Client: The target is a streptococcal N-acetylmuramoyl-L-alanine amidase family protein, possibly just one domain of it. The site mixes aromatic rings with charged side chains, so a binder has to cover greasy surfaces without leaving charges stranded. I have a 90-residue minibinder.

Target: MWYFHKADGSLATGWVKDGDTWYYLKDDGSMVTGWVKDGNVWYFLNSNGSMSTGWVKDGDTWYYLDPSGAMKENQWFEVSGKWYYVDSSGKLAVNTRVEGYLVNENGEWVS

Starting binder: SEEEKEEKALEKVKGLKIEIKGDEEPELELKLEPVPAEELLRIKRALMRRIRKKAEENGYRAMVSIDSFPEIEPNTIPLYVKAKLKPIEQ

Backbone model:
Amino acid sequence: MWYFHKADGSLATGWVKDGDTWYYLKDDGSMVTGWVKDGNVWYFLNSNGSMSTGWVKDGDTWYYLDPSGAMKENQWFEVSGKWYYVDSSGKLAVNTRVEGYLVNENGEWVS
Amino acid sequence: SEEEKEEKALEKVKGLKIEIKGDEEPELELKLEPVPAEELLRIKRALMRRIRKKAEENGYRAMVSIDSFPEIEPNTIPLYVKAKLKPIEQ
């Protein structure tokens, strides 16, 4: 279990940046892995504690985290020339029509 | 209402102008002045709603993407908006 200390010697809690990487620490100072909600925004911490960006698969469902680590919700977005949609829970829409647009089994807008 | 709070948060964003560019496949791209972290979600939701409304008023359906980026300075969250516009079929 990894801990961070502030300059005053106390344990760090909440968001901590080490180098170019963000971590999230519980109130007891222990490192979070998995989903965490901070305010009204979801984030995902990888198994090594680092904040994830981009695609995250949880079970059979895909989610997308923007460059700040914030989970996208209720919006379209573009990745590498393809457009995708996530619902209000952040879940990638697949094999369905969203706002009149068809997304395929990979979530890609096709028509 | 929460929508009223969201709109008020967006109204504080200075210099916001939503313009539709292009003639066949118009697009919209905005860079905003960085926003306070506590207003981030409200501004995103209000901005999404306003862009979709502006597009519909001009005969388009909008696919809107809003990215937030790591803070440049404390409580300053950069945002980037991209939208693809498609004519509403009739």

Consultant: All structures and binding effects here are computed, not measured. In the starting model, the binder's second strand makes backbone hydrogen bonds to the target and sets Met63 among target Trp76, Trp83, Tyr101 and Trp109. Lysines on the third strand also lie against this aromatic patch. From the second helix, binder Lys44, Arg45 and Arg52 form salt bridges with target Asp66, Glu73 and Glu99, respectively.

Client: The first round is S65A. Describe how it binds compared with the starting design.

Consultant: It is predicted to bind far more weakly. Binder Ser65, on the second strand, hydrogen-bonds to target Lys72 and rests against target Phe77. Alanine lacks the hydroxyl, which may be the cause, but the variant cannot be placed reliably on the target, so its contacts are unknown. Serine stays.

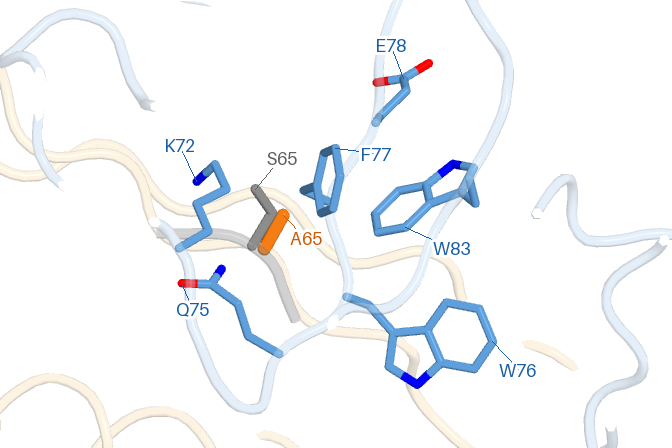
S65A, with the old side chain gray, the new one orange, and target residues, including Lys72 and Phe77, blue. These views use one predicted model apiece and draw its polar contacts as dashes; a bond that most other predictions lack is treated as absent in the text.

Client: Before I put P70S on the order sheet, does it help or hurt?

Consultant: Predicted binding suffers, so leave it off. Binder Pro70 sits in the loop after the second strand, against target Pro67 and Ser68. Serine finds no lasting contact there, and the hydrogen bond from binder Ser65 to target Lys72 also disappears. The proline ring probably supplies both packing surface and loop stiffness.

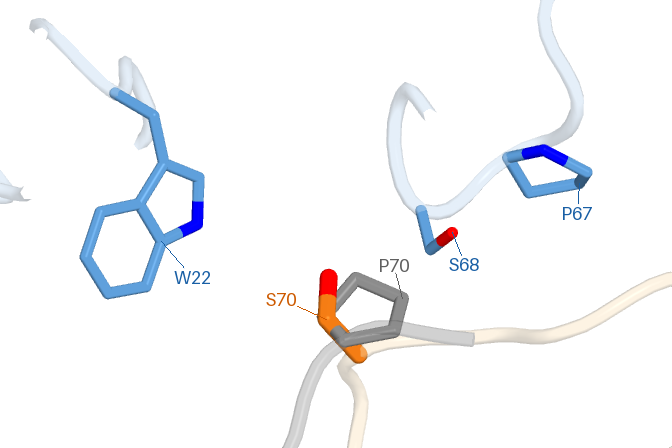
P70S near target Trp22, Pro67 and Ser68.

Client: Does binding get worse or better with D67I+K84Q?

Consultant: Much worse, most likely. Binder Asp67, on the second strand, pairs with target Lys72 despite the nearby negative charge of target Asp66. Binder Lys84, on the third strand, lies across target Trp83 and Trp109. Isoleucine cannot form that salt bridge, and glutamine lacks the positive charge that aromatic faces attract. No trustworthy complex emerges, and either substitution could be responsible. Neither is kept.

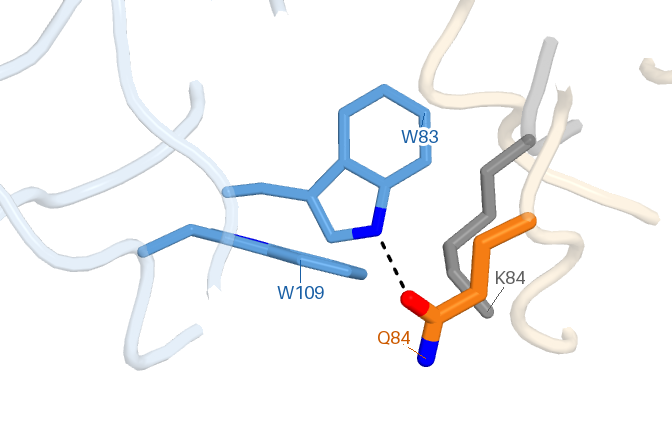
K84Q beside target Trp83 and Trp109.

Client: Evaluate K86D against the starting design.

Consultant: It probably matches it. Binder Lys86, on the third strand, leans on target Tyr101 and Trp109, whereas the short aspartate only grazes Tyr101. Binder Ser65 and Ile66 lose hydrogen bonding, and binder Lys82 leaves target Trp83. Binder Arg61 gains a hydrogen bond to target Tyr101, which may compensate. The start remains the best design so far.

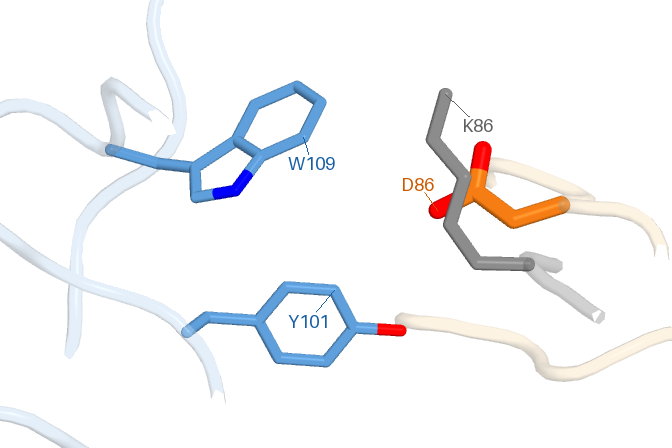
K86D beside target Tyr101 and Trp109.

Client: Might F69K be expected to bind any differently?

Consultant: Yes, much poorer binding is expected. Binder Phe69 ends the second strand and meets target Pro67, a favorable kind of ring pairing. With lysine, no dependable binding arrangement is found. A flexible, charged chain is plausibly a poor replacement for that flat surface, so phenylalanine stays.

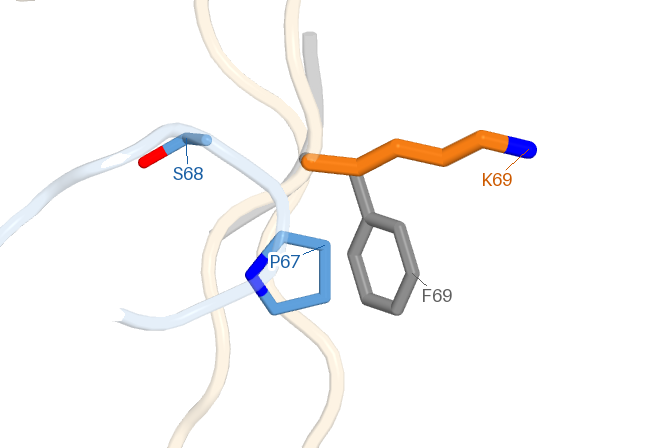
F69K near target Pro67 and Ser68.

Client: Report the expected outcome of S65M.

Consultant: Binding is likely improved, making this the best design so far. The binder gives up serine's hydrogen bond to target Lys72, but methionine keeps the contact with target Phe77 and extends to Glu78 and Trp83. The wider packing may repay the lost hydroxyl, which alanine was too small to do.

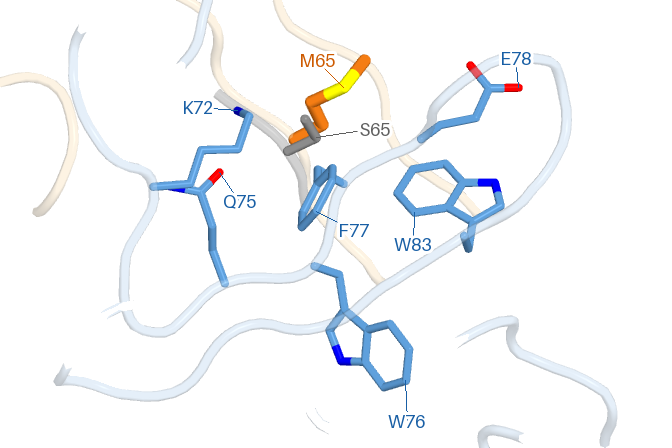
S65M among target Lys72, Phe77, Glu78 and Trp83.

Client: Describe how that design binds with K86L added.

Consultant: More tightly, by prediction. Binder Leu86 touches target Tyr101 and Trp109 just as lysine did, so the gain presumably lies in the quality of the contact: leucine can cover the rings without pulling a charge away from water. The best design so far now carries S65M+K86L.

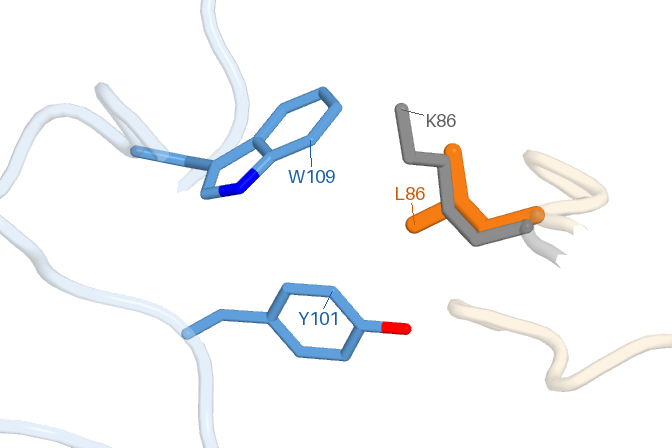
K86L beside target Tyr101 and Trp109.

Client: Before I order A37P+M48R, does it help or hurt?

Consultant: It is predicted to be essentially neutral. Both positions are on the binder's second helix. Residue 37 has no stable target contact as either alanine or proline, and Arg48 lies against target Gln75 as methionine did. Binder Leu41 picks up a contact with target Glu73, without evident benefit. The pair is not carried forward.

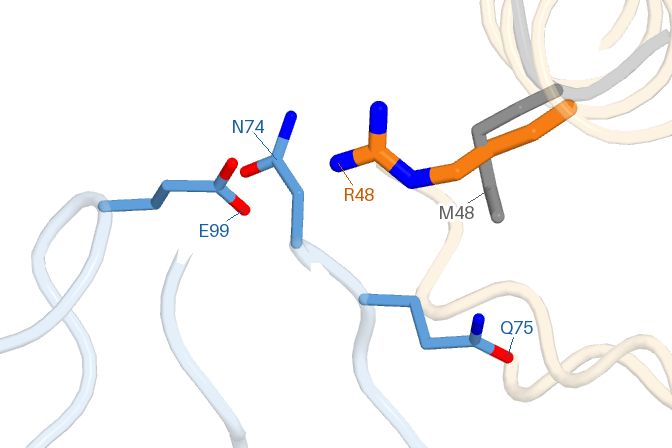
M48R near target Asn74, Gln75 and Glu99.

Client: Is binding worse or better with E11F+I43V?

Consultant: Most likely neither. Binder position 11 is on the first helix and 43 on the second, and neither engages the target consistently before or after. That probably explains why even exchanging a charge for an aromatic ring makes little difference. We stay with S65M+K86L.

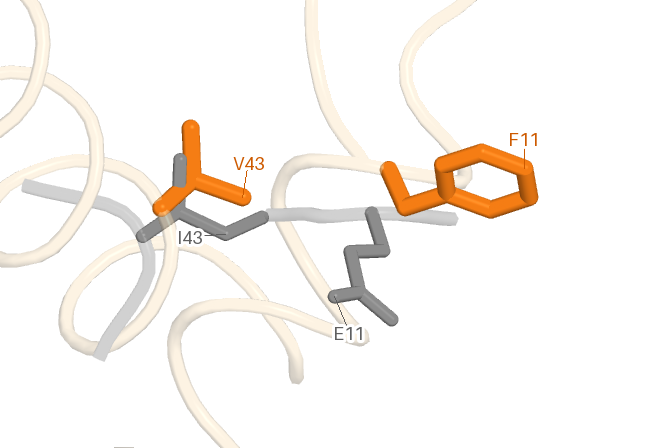
E11F+I43V, with no target residue close enough to draw.

Client: Evaluate A37P as the only addition.

Consultant: It probably matches the best design so far. Proline restricts the backbone and is often tolerated near the beginning of a helix, as here. Like alanine, though, it makes no persistent target contact in this model, so the round changes nothing.

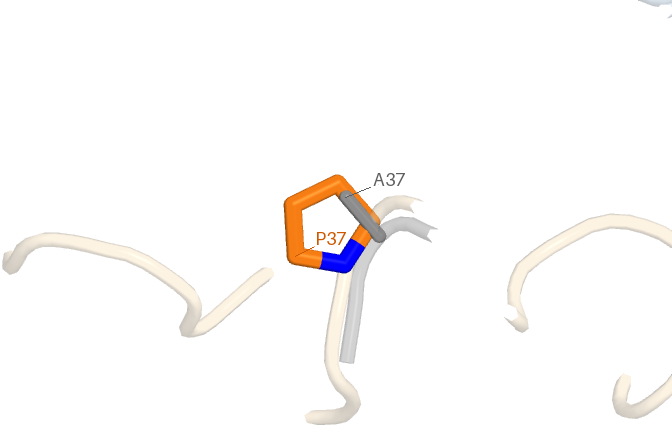
A37P, with no target residue near enough to show.

Client: Might M63W be expected to change binding?

Consultant: Yes, far poorer binding is expected. Binder Met63 reaches from the second strand into the cluster of target Trp76, Trp83, Tyr101 and Trp109. Methionine can bend to fit between rings, while tryptophan is bulky and rigid. Crowding is a reasonable inference, though the variant yields no reliable complex to confirm it. Methionine stays.

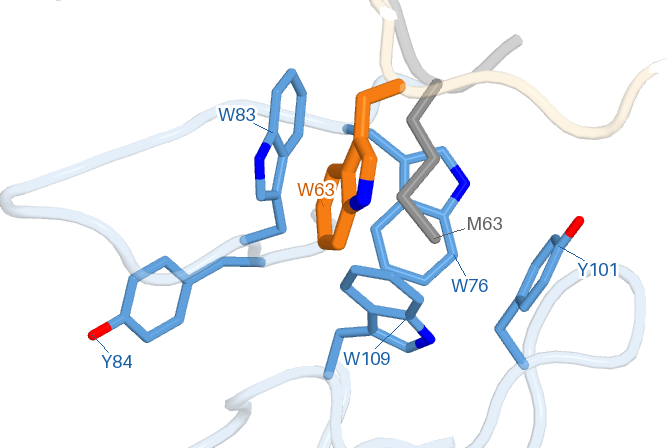
M63W laid onto the earlier design's pose, among target Trp76, Trp83, Tyr101 and Trp109.

Client: Report the expected outcome of R45F+D67E.

Consultant: Binding is likely impaired. Binder Arg45 loses its salt bridge to target Glu73, and phenylalanine finds no steady partner in its place. Binder Glu67 keeps the bridge to target Lys72 and still touches target Asp66 and Pro67, with the like charges no longer close. That points toward R45F as the cost, but the substitutions are not separated. Both are dropped.

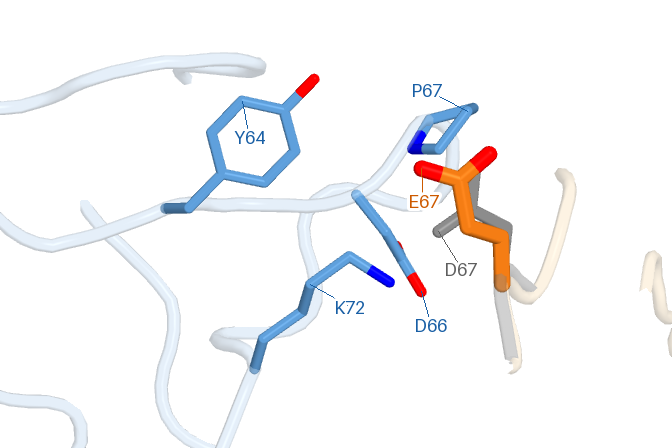
D67E near target Asp66, Pro67 and Lys72.

Client: Describe how A37P+M65S binds compared with the best design so far.

Consultant: It is predicted to bind more tightly. Binder Pro37 now meets target Val41, while its neighbor Glu38 settles against target Gly39 and Asn40 and hydrogen-bonds to the latter. The restored binder Ser65 touches target Phe77, Glu78 and Trp83, as methionine did, and adds a hydrogen bond to the Glu78 backbone.

A37P was neutral alongside Met65, and methionine beat serine in the starting background, so these effects appear to depend on context. Perhaps the smaller serine lets the binder sit so that its helix reaches the target loop. The best design so far becomes the start plus A37P+K86L.

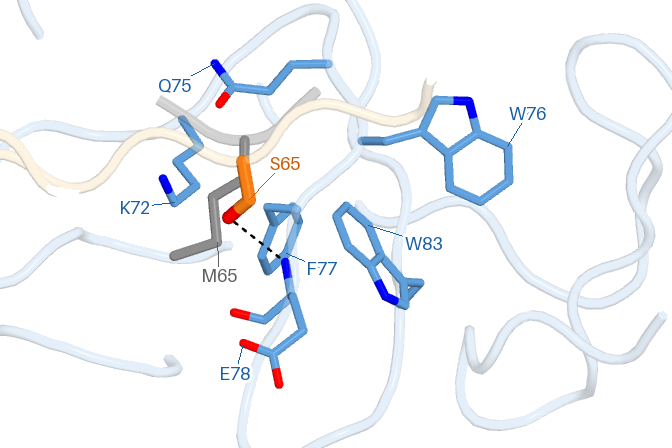
M65S among target Phe77, Glu78 and Trp83.

Client: Before R45G+R52M goes on the order sheet, does it help or hurt?

Consultant: Predicted binding suffers badly. The binder's second helix loses its salt bridges to target Glu73 and Glu99, and neither replacement holds a contact. Binder Pro37 also leaves target Val41, and binder Glu38 loses its contact with target Gly39 and its hydrogen bond to Asn40. New contacts from binder Arg61 and Asp67 do not make up for this. Lost charge pairing is a likely cause, and glycine may also loosen the helix, but the blame cannot be divided. Both arginines stay.

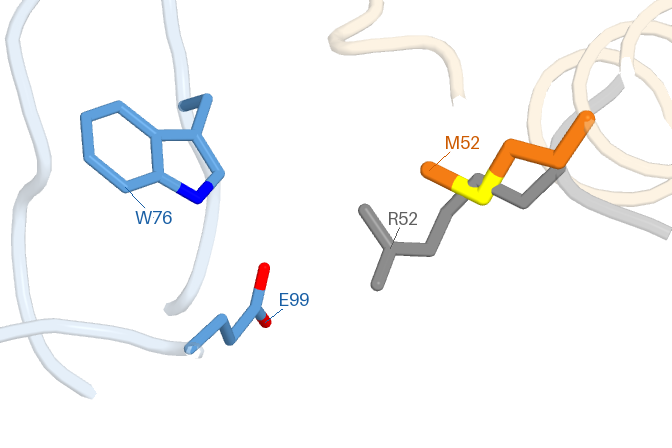
R52M near target Trp76 and Glu99.

Client: Does binding get worse or better with P37V?

Consultant: Much worse, most likely. Valine fails to keep proline's contact with target Val41, and binder Glu38 comes away from target Gly39 and Asn40, although binder Leu41 now touches Asn40. Since valine is also nonpolar, proline's ring shape or backbone constraint seems to be what counts in this Ser65 background. Proline is retained.

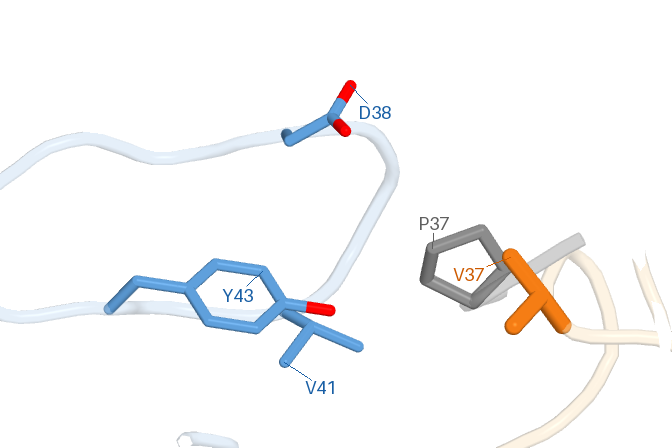
P37V near target Asp38, Val41 and Tyr43.

Client: Evaluate F69K+A83L.

Consultant: It probably underperforms the best design so far. Binder Lys69 still reaches target Pro67, and binder residue 83, on the third strand, only brushes target Trp83 as either alanine or leucine. Binder Asp67 gains a contact with target Asp66. These contacts do not clearly explain the decline. Losing the aromatic ring would fit the earlier F69K round, but the effect of A83L alone is unknown. Neither is adopted.

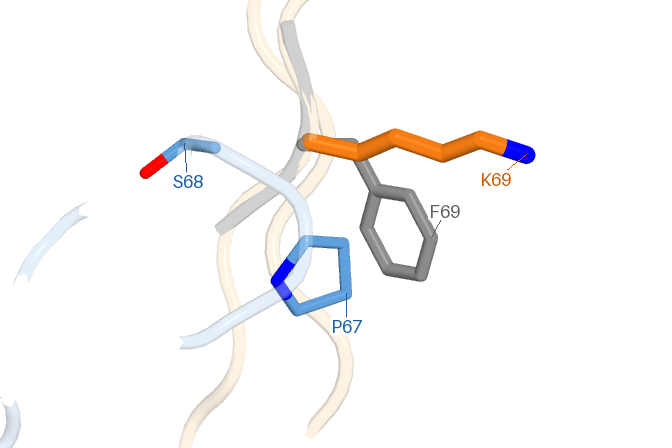
F69K beside target Pro67 and Ser68.

Client: Which design is best overall?

Consultant: The one carrying A37P+K86L, with serine back at position 65. It is predicted to bind far better than the start, and its interface is modelled with confidence.

Final binder: SEEEKEEKALEKVKGLKIEIKGDEEPELELKLEPVPPEELLRIKRALMRRIRKKAEENGYRAMVSIDSFPEIEPNTIPLYVKAKLLPIEQ

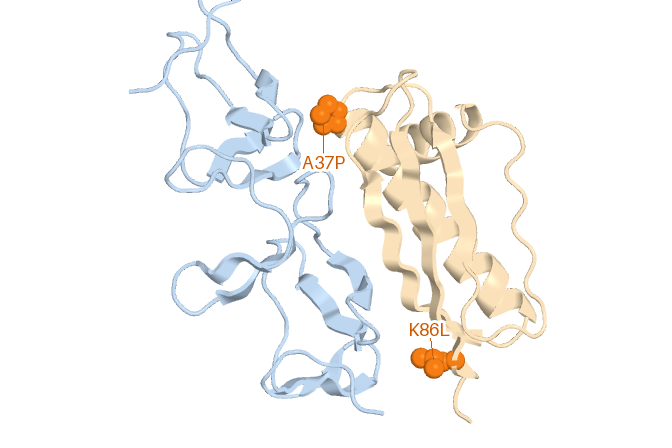
The final complex, with the target pale blue, the binder pale orange, and the A37P and K86L side chains as orange spheres.

Client: What does this target want from a binder?

Consultant: The predictions favor a strand hydrogen-bonded along the target, with well-fitted side chains over the aromatic patch. On the binder, that means flexible Met63 in the ring cluster, flanked by Lys84 and nonpolar Leu86. Binder Phe69 and Pro70 should keep their rings against the target's Pro67 and Ser68 loop. Binder position 65 seems to need either a hydroxyl or wider packing, and does best as serine together with Pro37, when binder Glu38 also engages target Asn40.

They also favor matched charges: positive binder residues at 44, 45, 52 and 82 facing the target's carboxylates, and an acid at 67 facing target Lys72, although none of these is tested alone. Avoid tryptophan at 63, alanine at 65, lysine at 69, serine at 70, valine at 37, and stripping the helix of its arginines.